# Substitutions in a Nanobody Against a DUF5615 Protein

The target is a bacterial DUF5615 domain-containing protein.

Target sequence: MNFLADENIDRQIVETLRDQGNNVIYIPEINPGINDEKVLEIAKENKAILITSDKDFGELVFRRKLISTGVILIRLHGYSTKRKQIIISDFLSNHSSEIENSFSVITKDNIRIRYRID

Starting nanobody, numbered sequentially along the chain: QVQLQESGGGLVQPGGSLTLSCAASGYTDDDYSMGWFRQAPGKENEGVAAINVKDGSTTYADSVKGRFTISRDNAKDTVYLRMNSLKPEDTAIYYCASGLFLLLKADWYDYWGQGTQVTVSS

Computed backbone of the complex, before any changes:
Amino acid sequence: MNFLADENIDRQIVETLRDQGNNVIYIPEINPGINDEKVLEIAKENKAILITSDKDFGELVFRRKLISTGVILIRLHGYSTKRKQIIISDFLSNHSSEIENSFSVITKDNIRIRYRID
Amino acid sequence: QVQLQESGGGLVQPGGSLTLSCAASGYTDDDYSMGWFRQAPGKENEGVAAINVKDGSTTYADSVKGRFTISRDNAKDTVYLRMNSLKPEDTAIYYCASGLFLLLKADWYDYWGQGTQVTVSS
């Protein structure tokens, strides 16, 4: 799968996704500090699912249909890097067929996947 | 595990007032929203009011604007719905719900209380 991870996503999470055979564009590796408009252009060009920890950006992108591939919102503040990696790895192993065209939210309390309804 | 408990429902005359409470427990994130939804007999679930517990932002259904007020007591993890100028059309089971976003869309809320009956009748 193709993912785009913005600057608020831990590098170790990006490495976990890559180790599972995914293509991940990580914004700090190409142009730190690029604006949201450019981030969205790159996601569209690469048919990438957006991964972010910014809930307002993630909701806006999904609600306004700014990309067609989907959004994964990660809300795991305060967890260790290893614990985050385990949670995200398990999520992708169990839900990889469900995350396209979806808004997926991963919190300390639950995982929710909402399909886009037109 | 997040749990929500409503209280404060009852029977009230038209034009009267009532305050609902919803106590939340088990949340580990501080950036979430709580809302009130209602379902009258034979009608679909309707969003009433919601509040973002971190920043205090609110949203209301048009049918209740100016009559209902949502508020929060952070020390008690409790949200209140003060309902004034009640009408027979406000009769419903009122549910407290919580979710990540400040929206009046029920399918965006993850946790739900058991409901409390509000009856407005002379």

Every structure and every effect on binding described here is a computed prediction, plausible but never measured.

## Step 1. Leucine 100 to tyrosine

Changing leucine 100 to tyrosine in the binder's CDR3 loop is predicted to weaken binding. Leu100 rests against target Lys55 and hydrogen bonds to it through the backbone. With tyrosine, the binder can no longer be placed reliably on the target, possibly because the rigid ring needs more room than the site offers. The starting design remains the baseline.

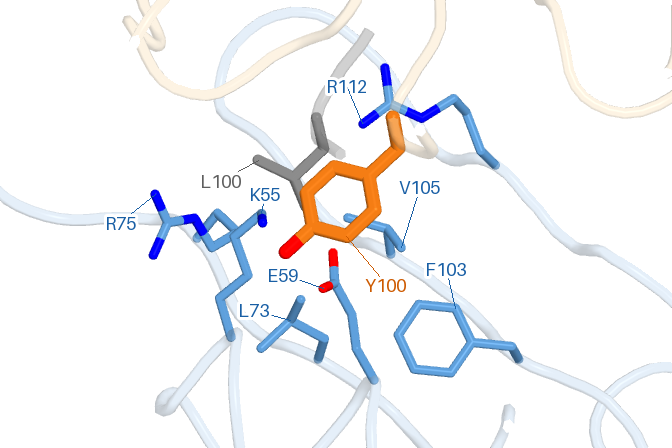
Leucine 100 to tyrosine, with the old side chain in gray, the new one in orange, and target residues including Lys55, Leu73 and Arg75 in blue. These views use one predicted model apiece and draw its polar contacts as dashes; the text follows the consensus of the predictions, so the two can differ.

## Step 2. Positions 107, 108 and 110

The variant with aspartate 107 to tryptophan, tryptophan 108 to alanine and aspartate 110 to leucine is a weaker predicted binder than the baseline. In the baseline's CDR3, Asp107 and Trp108 form backbone hydrogen bonds with target Arg114. Trp108 also lies against target Phe62, Phe103 and Arg114, while Asp110 forms salt bridges with target Arg112 and Arg114.

The variant has no dependable modelled complex. Losing aromatic surface or negative charge could account for this, but the effects cannot be separated. No substitution is kept.

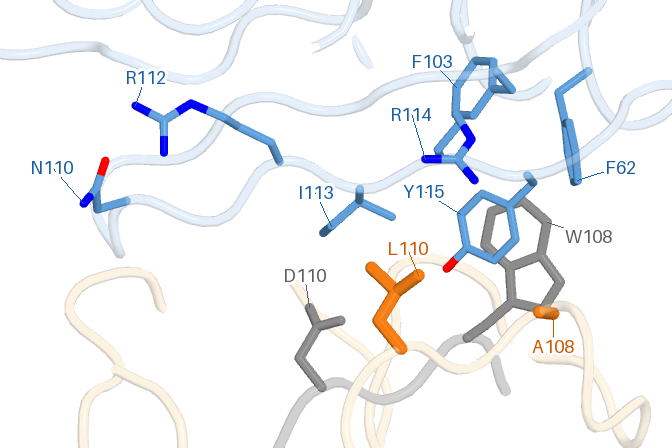
Tryptophan 108 to alanine and aspartate 110 to leucine, near target Phe62, Phe103, Arg112 and Arg114.

## Step 3. Positions 30, 105 and 108

With aspartate 30 to serine, lysine 105 to arginine and tryptophan 108 to phenylalanine, the binder is computed to engage the target less strongly than the baseline does. Its placement becomes uncertain. Neither Asp30 in CDR1 nor Lys105 in CDR3 has a consistent target partner, so suspicion falls, without proof, on position 108, where phenylalanine offers less surface than tryptophan. The baseline stands.

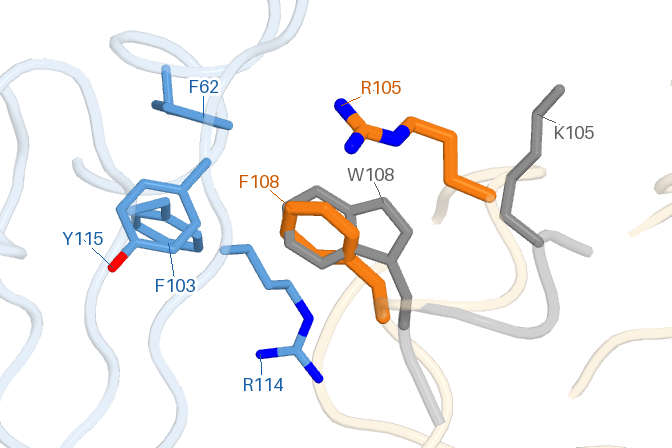
Tryptophan 108 to phenylalanine and lysine 105 to arginine, with target Phe62, Phe103 and Arg114.

## Step 4. Aspartate 29 to tryptophan

The binder with aspartate 29 to tryptophan is expected to bind less avidly than the baseline. Asp29, in CDR1, forms a salt bridge with target Arg75. A bulky, neutral indole cannot reproduce that pairing, which may be why no clear binding arrangement emerges. Asp29 stays.

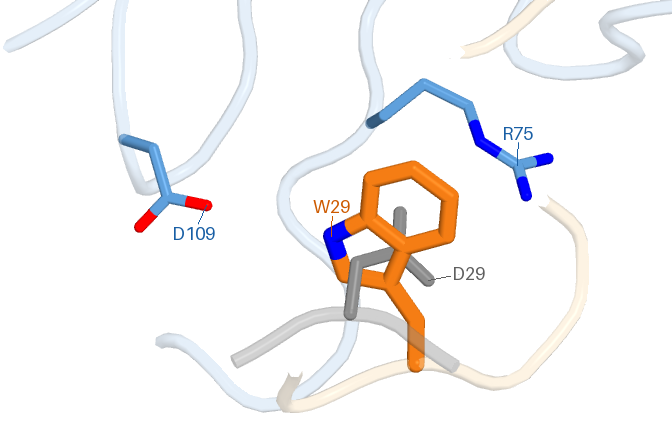
Aspartate 29 to tryptophan, beside target Arg75 and Asp109.

## Step 5. Positions 27 and 111

Changing tyrosine 27 to serine in CDR1 and tyrosine 111 to serine in CDR3 weakens predicted binding. Binder Tyr27 has no persistent contact, whereas Tyr111 hydrogen bonds to target Asn110. Serine retains a hydroxyl but may be too short to reach. The variant's position is too uncertain to confirm this, and either substitution could contribute. Both are dropped.

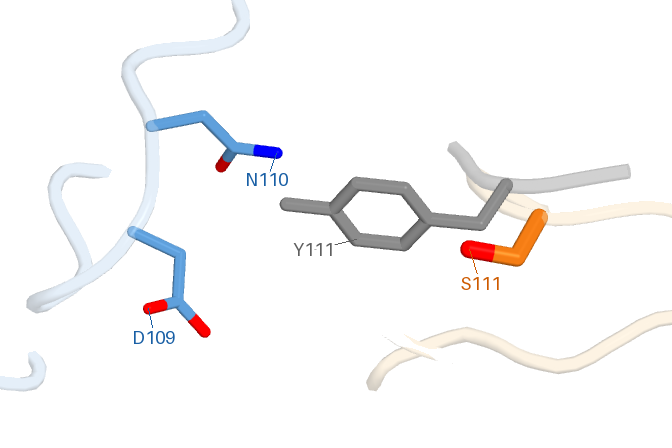
Tyrosine 111 to serine, near target Asp109 and Asn110.

## Step 6. Positions 28 and 110

The variant with threonine 28 to glycine and aspartate 110 to glycine is modelled as a weaker binder than the baseline. Thr28, in CDR1, hydrogen bonds to target Asp109, and binder Asp110 pairs with target Arg112 and Arg114. Glycine removes these side chains and tends to loosen loops. Either effect might explain the lack of a well-defined complex, and the baseline is unchanged.

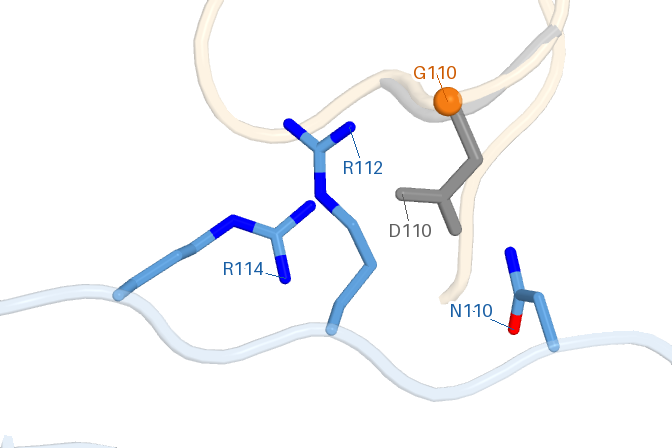
Aspartate 110 to glycine, with the variant overlaid on the earlier design's pose near target Asn110, Arg112 and Arg114.

## Step 7. Phenylalanine 101 to tyrosine

The phenylalanine 101 to tyrosine variant is predicted to engage the target about as strongly as the baseline does. Phe101, in CDR3, sits against target Lys55, Glu59 and Phe103. Tyrosine instead meets target Lys55, Gly58 and Phe62 and hydrogen bonds to the Lys55 backbone. Elsewhere, binder Thr28 loses its hydrogen bond to target Asp109. Gains and losses appear to cancel, and Phe101 is retained.

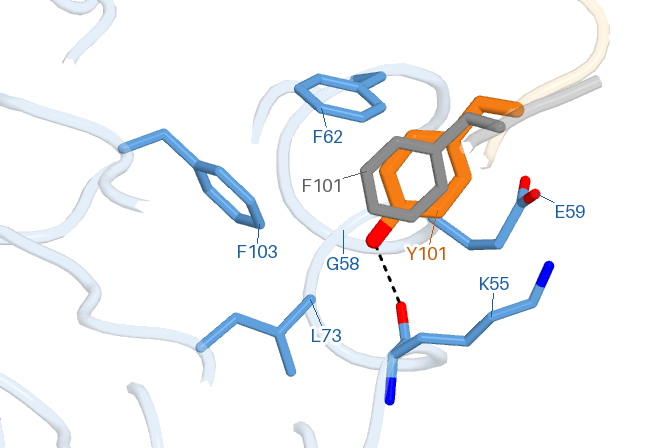
Phenylalanine 101 to tyrosine, among target Lys55, Gly58, Glu59, Phe62 and Phe103.

## Step 8. Phenylalanine 101 to valine

With phenylalanine 101 to valine, the binder is expected to hold the target less avidly than the baseline. Valine is hydrophobic but probably too short to span target Lys55, Glu59 and Phe103, and the variant finds no convincing fit. Together with step 7, this suggests that the site suits a large aromatic ring. Phe101 stays.

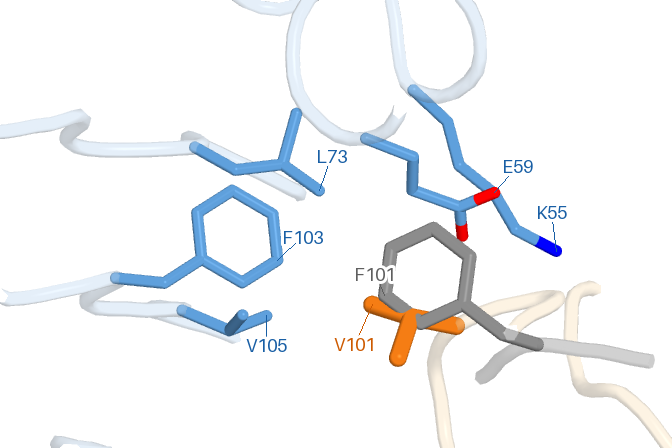
Phenylalanine 101 to valine, with target Lys55, Glu59, Leu73, Phe103 and Val105.

## Step 9. Leucine 100 to valine

Changing leucine 100 to valine in CDR3 is predicted to strengthen binding. Where leucine contacts target Lys55, valine leans against target Arg75. CDR1 gains too: Thr28 now meets target Lys108, and both Thr28 and Asp29 form backbone hydrogen bonds with target Asp109.

A compact residue may let the loops settle closer to the target, which would also fit the result with tyrosine in step 1. Val100 enters the baseline.

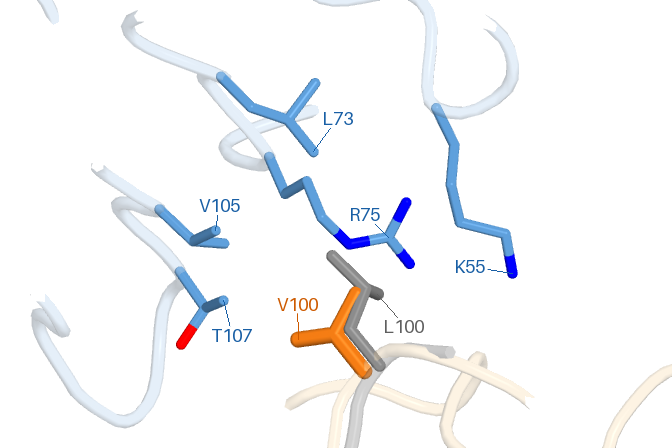
Leucine 100 to valine, near target Lys55, Leu73 and Arg75.

## Step 10. Positions 26, 101 and 107

The variant with glycine 26 to asparagine, phenylalanine 101 to tyrosine and aspartate 107 to glutamine is a far weaker predicted binder than the baseline. Gly26, in CDR1, only grazes target Asp109. Binder Phe101 now contacts target Lys55, Gly58, Leu73 and Phe103, and Asp107 keeps its backbone bond to target Arg114.

No trustworthy complex results, so the cause is unresolved. Tyr101 is neutral in step 7 but need not be so beside Val100. All three substitutions are discarded.

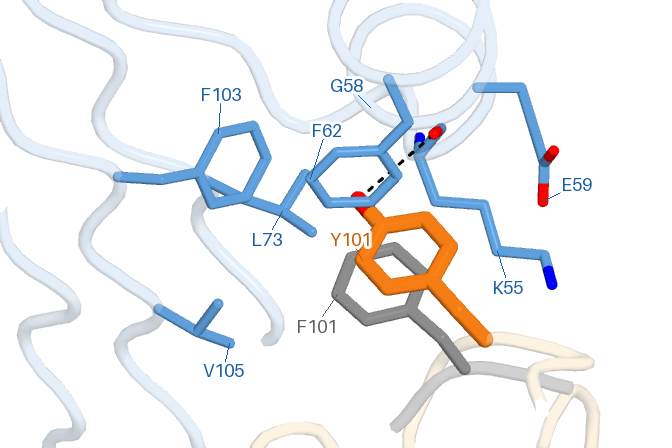
Phenylalanine 101 to tyrosine, with target Lys55, Gly58, Leu73 and Phe103.

## Step 11. Positions 107, 110 and 111

With aspartate 107 to tyrosine, aspartate 110 to leucine and tyrosine 111 to arginine, the binder is computed to engage the target far less strongly than the baseline does. The original residues hold target Asn110, Arg112 and Arg114 through hydrogen bonds and the salt bridges of binder Asp110. Removing acids and adding a positive charge plausibly mismatches this arginine-bearing strand, although the new contacts cannot be assigned. The baseline stands.

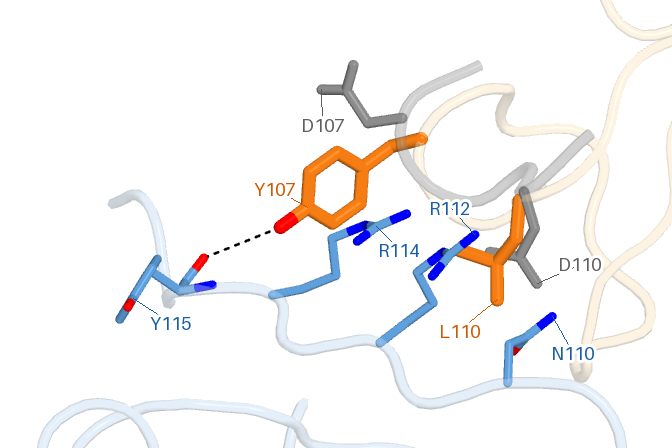
Aspartate 110 to leucine and aspartate 107 to tyrosine, near target Asn110, Arg112 and Arg114.

## Step 12. Tyrosine 111 to glutamate

The binder with tyrosine 111 to glutamate is expected to bind far less avidly than the baseline. Tyr111 both hydrogen bonds to target Asn110 and rests against it, whereas the variant has no settled orientation. Glutamate presumably cannot replace the ring and the hydroxyl it positions. Extra negative charge is thus no automatic benefit, even near target arginines. Tyr111 stays.

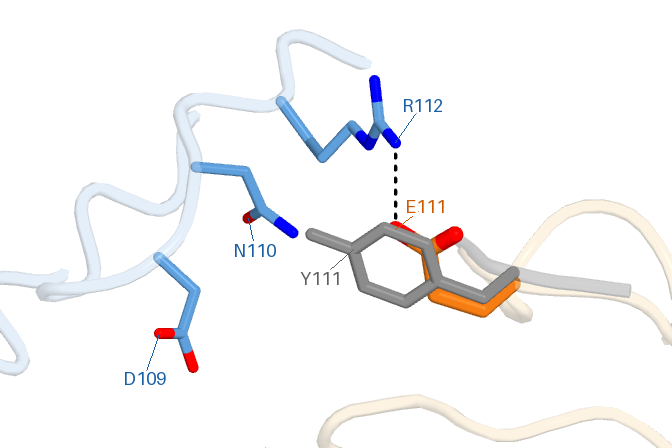
Tyrosine 111 to glutamate, beside target Asp109, Asn110 and Arg112.

## Step 13. Tyrosine 109 to leucine

Changing tyrosine 109 to leucine in the binder's CDR3 strengthens predicted binding. Both side chains merely brush target Arg114, so their direct contacts do not explain the gain. Binder Val100 acquires a contact with target Lys55, which suggests an indirect effect on how the loop sits. Leu109 joins the baseline.

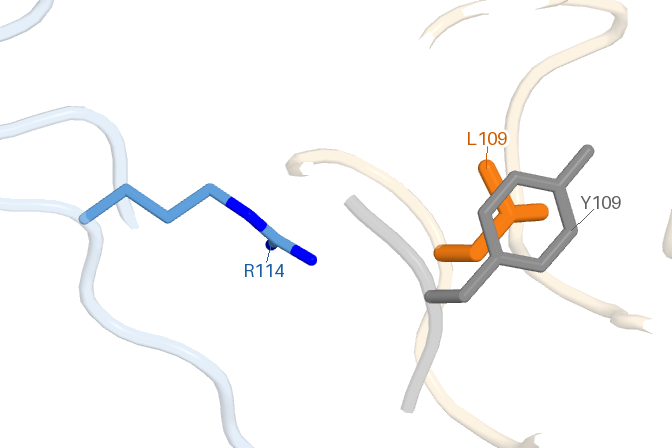
Tyrosine 109 to leucine, near target Arg114.

## Step 14. Positions 27 and 103

The variant with tyrosine 27 to leucine and leucine 103 to phenylalanine is modelled as a weaker binder than the baseline. Position 27 makes only glancing contact with target Asp109 in either form. In CDR3, Leu103 lies against target Phe62, and the new phenylalanine reaches target Glu59 as well. These contacts do not account for the decline, but they show that touching more of the target need not help. Neither substitution is kept.

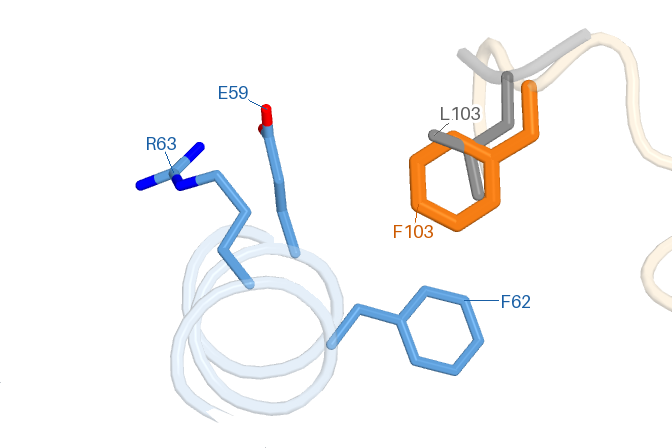
Leucine 103 to phenylalanine, with target Glu59, Phe62 and Arg63.

## Step 15. Aspartate 29 to asparagine

The aspartate 29 to asparagine variant is predicted to engage the target far less strongly than the baseline does. Asparagine preserves the backbone hydrogen bond to target Asp109 and removes a like charge from its vicinity, while binder Val100 loses contact with target Lys55.

These changes hardly explain so large a loss. The acid may still attract target Arg75, its partner in the starting design, a reading that also fits step 4. Asp29 stays.

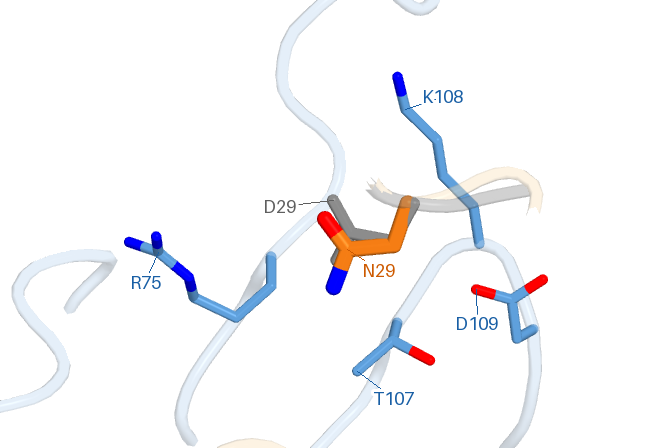
Aspartate 29 to asparagine, near target Arg75, Lys108 and Asp109.

## Step 16. Positions 100, 108 and 110

The binder with valine 100 to lysine, tryptophan 108 to phenylalanine and aspartate 110 to serine is expected to bind far less avidly than the baseline. It cannot be positioned with confidence, and each substitution is a plausible cause. Lysine brings positive charge to where valine meets target Lys55, phenylalanine shrinks the ring facing target Phe62 and Phe103, and serine cannot form salt bridges with target Arg112 and Arg114. None is carried forward.

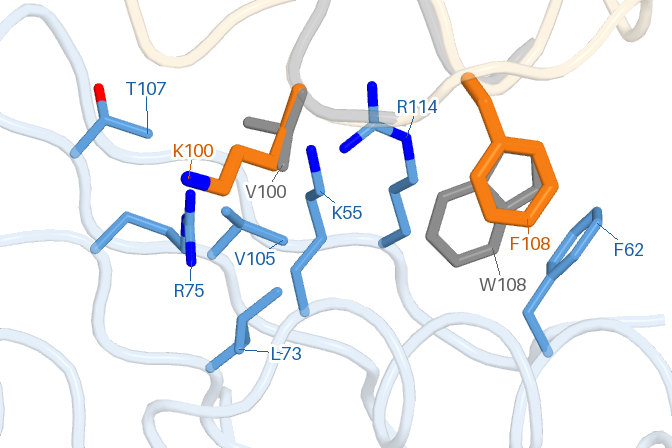
Tryptophan 108 to phenylalanine and valine 100 to lysine, overlaid on the earlier design's pose near target Lys55, Phe62, Arg75 and Arg114.

## Step 17. Positions 27, 28 and 103

Changing tyrosine 27 to tryptophan, threonine 28 to serine and leucine 103 to arginine in the binder is predicted to strengthen binding. Trp27 presses against target Asp109, which tyrosine only skims. Ser28 preserves threonine's contacts with target Lys108 and Asp109. Arg103 trades contact with target Phe62 for a salt bridge to Glu59 on the same helix, despite the nearby positive charge of target Arg63.

Elsewhere, binder Asp107 gains a backbone hydrogen bond to target Arg112, and Trp108 reaches target Glu59. Target Asp109 loses its contact with binder Val2 and its backbone bond with binder Asp29. No single substitution can take the credit, and all three enter the baseline.

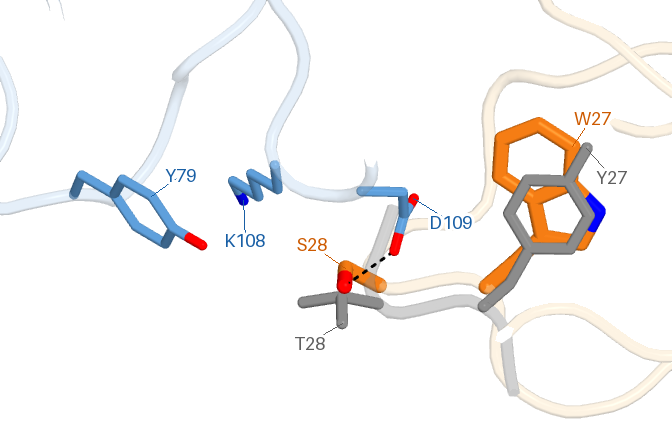
Threonine 28 to serine and tyrosine 27 to tryptophan, with target Tyr79, Lys108 and Asp109.

## Step 18. Positions 26 and 28

The variant with glycine 26 to proline and serine 28 to lysine is a stronger predicted binder than the baseline. Pro26 gives up glycine's faint contact with target Asp109. Lys28 loses serine's side-chain hydrogen bond to that aspartate but keeps the backbone bond, and it lies along both target Lys108 and Asp109. Binder Asp29 regains its salt bridge with target Arg75.

Proline may stiffen CDR1, and lysine may suit the neighbouring target acid, but neither is tested alone. Both are kept.

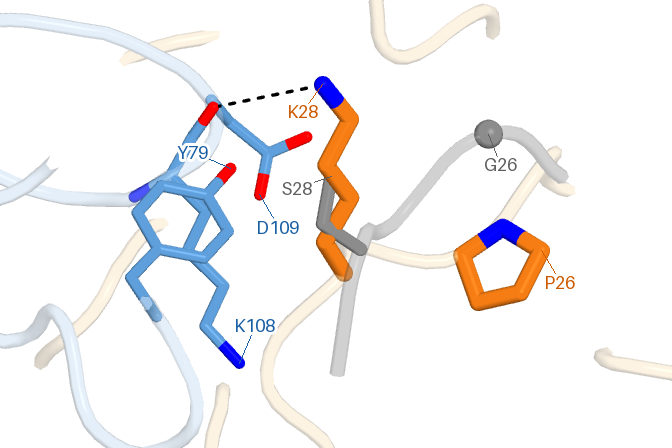
Serine 28 to lysine and glycine 26 to proline, near target Tyr79, Lys108 and Asp109.

## The resulting design

The design from step 18 is the best overall and is predicted to bind far better than the starting nanobody, with a confidently modelled interface. It carries Pro26, Trp27 and Lys28 in CDR1, and Val100, Arg103 and Leu109 in CDR3.

Final sequence: QVQLQESGGGLVQPGGSLTLSCAASPWKDDDYSMGWFRQAPGKENEGVAAINVKDGSTTYADSVKGRFTISRDNAKDTVYLRMNSLKPEDTAIYYCASGVFLRLKADWLDYWGQGTQVTVSS

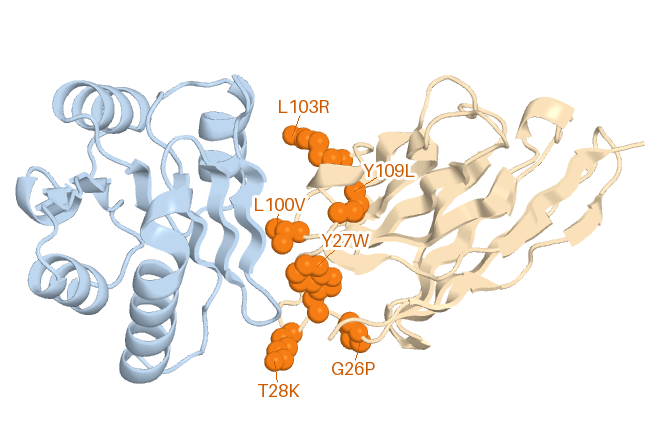
The whole final complex, with the target in pale blue, the binder in pale orange, and side chains that differ from the start as orange spheres.

## What this target wants from a binder

The predictions favor acids placed opposite the target's basic residues. Binder Asp29 pairs with target Arg75, Asp31 with target Lys55, and Asp110 with target Arg112 and Arg114. The evidence is firmest for Asp29, since Asp110 is changed only in combinations and Asp31 never.

They also favor aromatic side chains in CDR3. Position 101 suits phenylalanine against target Lys55, Glu59, Leu73, Phe103 and Val105. Position 111 suits tyrosine beside target Asn110, and position 108 appears to suit tryptophan against target Phe103 and Arg114. Backbone hydrogen bonds tie binder residues 107 to 109 to the target strand bearing Arg112 and Arg114.

Around this core, a compact valine at binder position 100 and a leucine at 109 each improve predicted binding. Pro26, Trp27 and Lys28 near the target's Asp109 loop, and Arg103 opposite target Glu59, are supported only as parts of combinations.

The predictions argue against a bulky ring at binder position 100, a small side chain at 101, a neutral residue at 29 and glutamate at 111. Every combination that replaces Trp108 or Asp110 is also predicted to bind more weakly, so both are best left in place.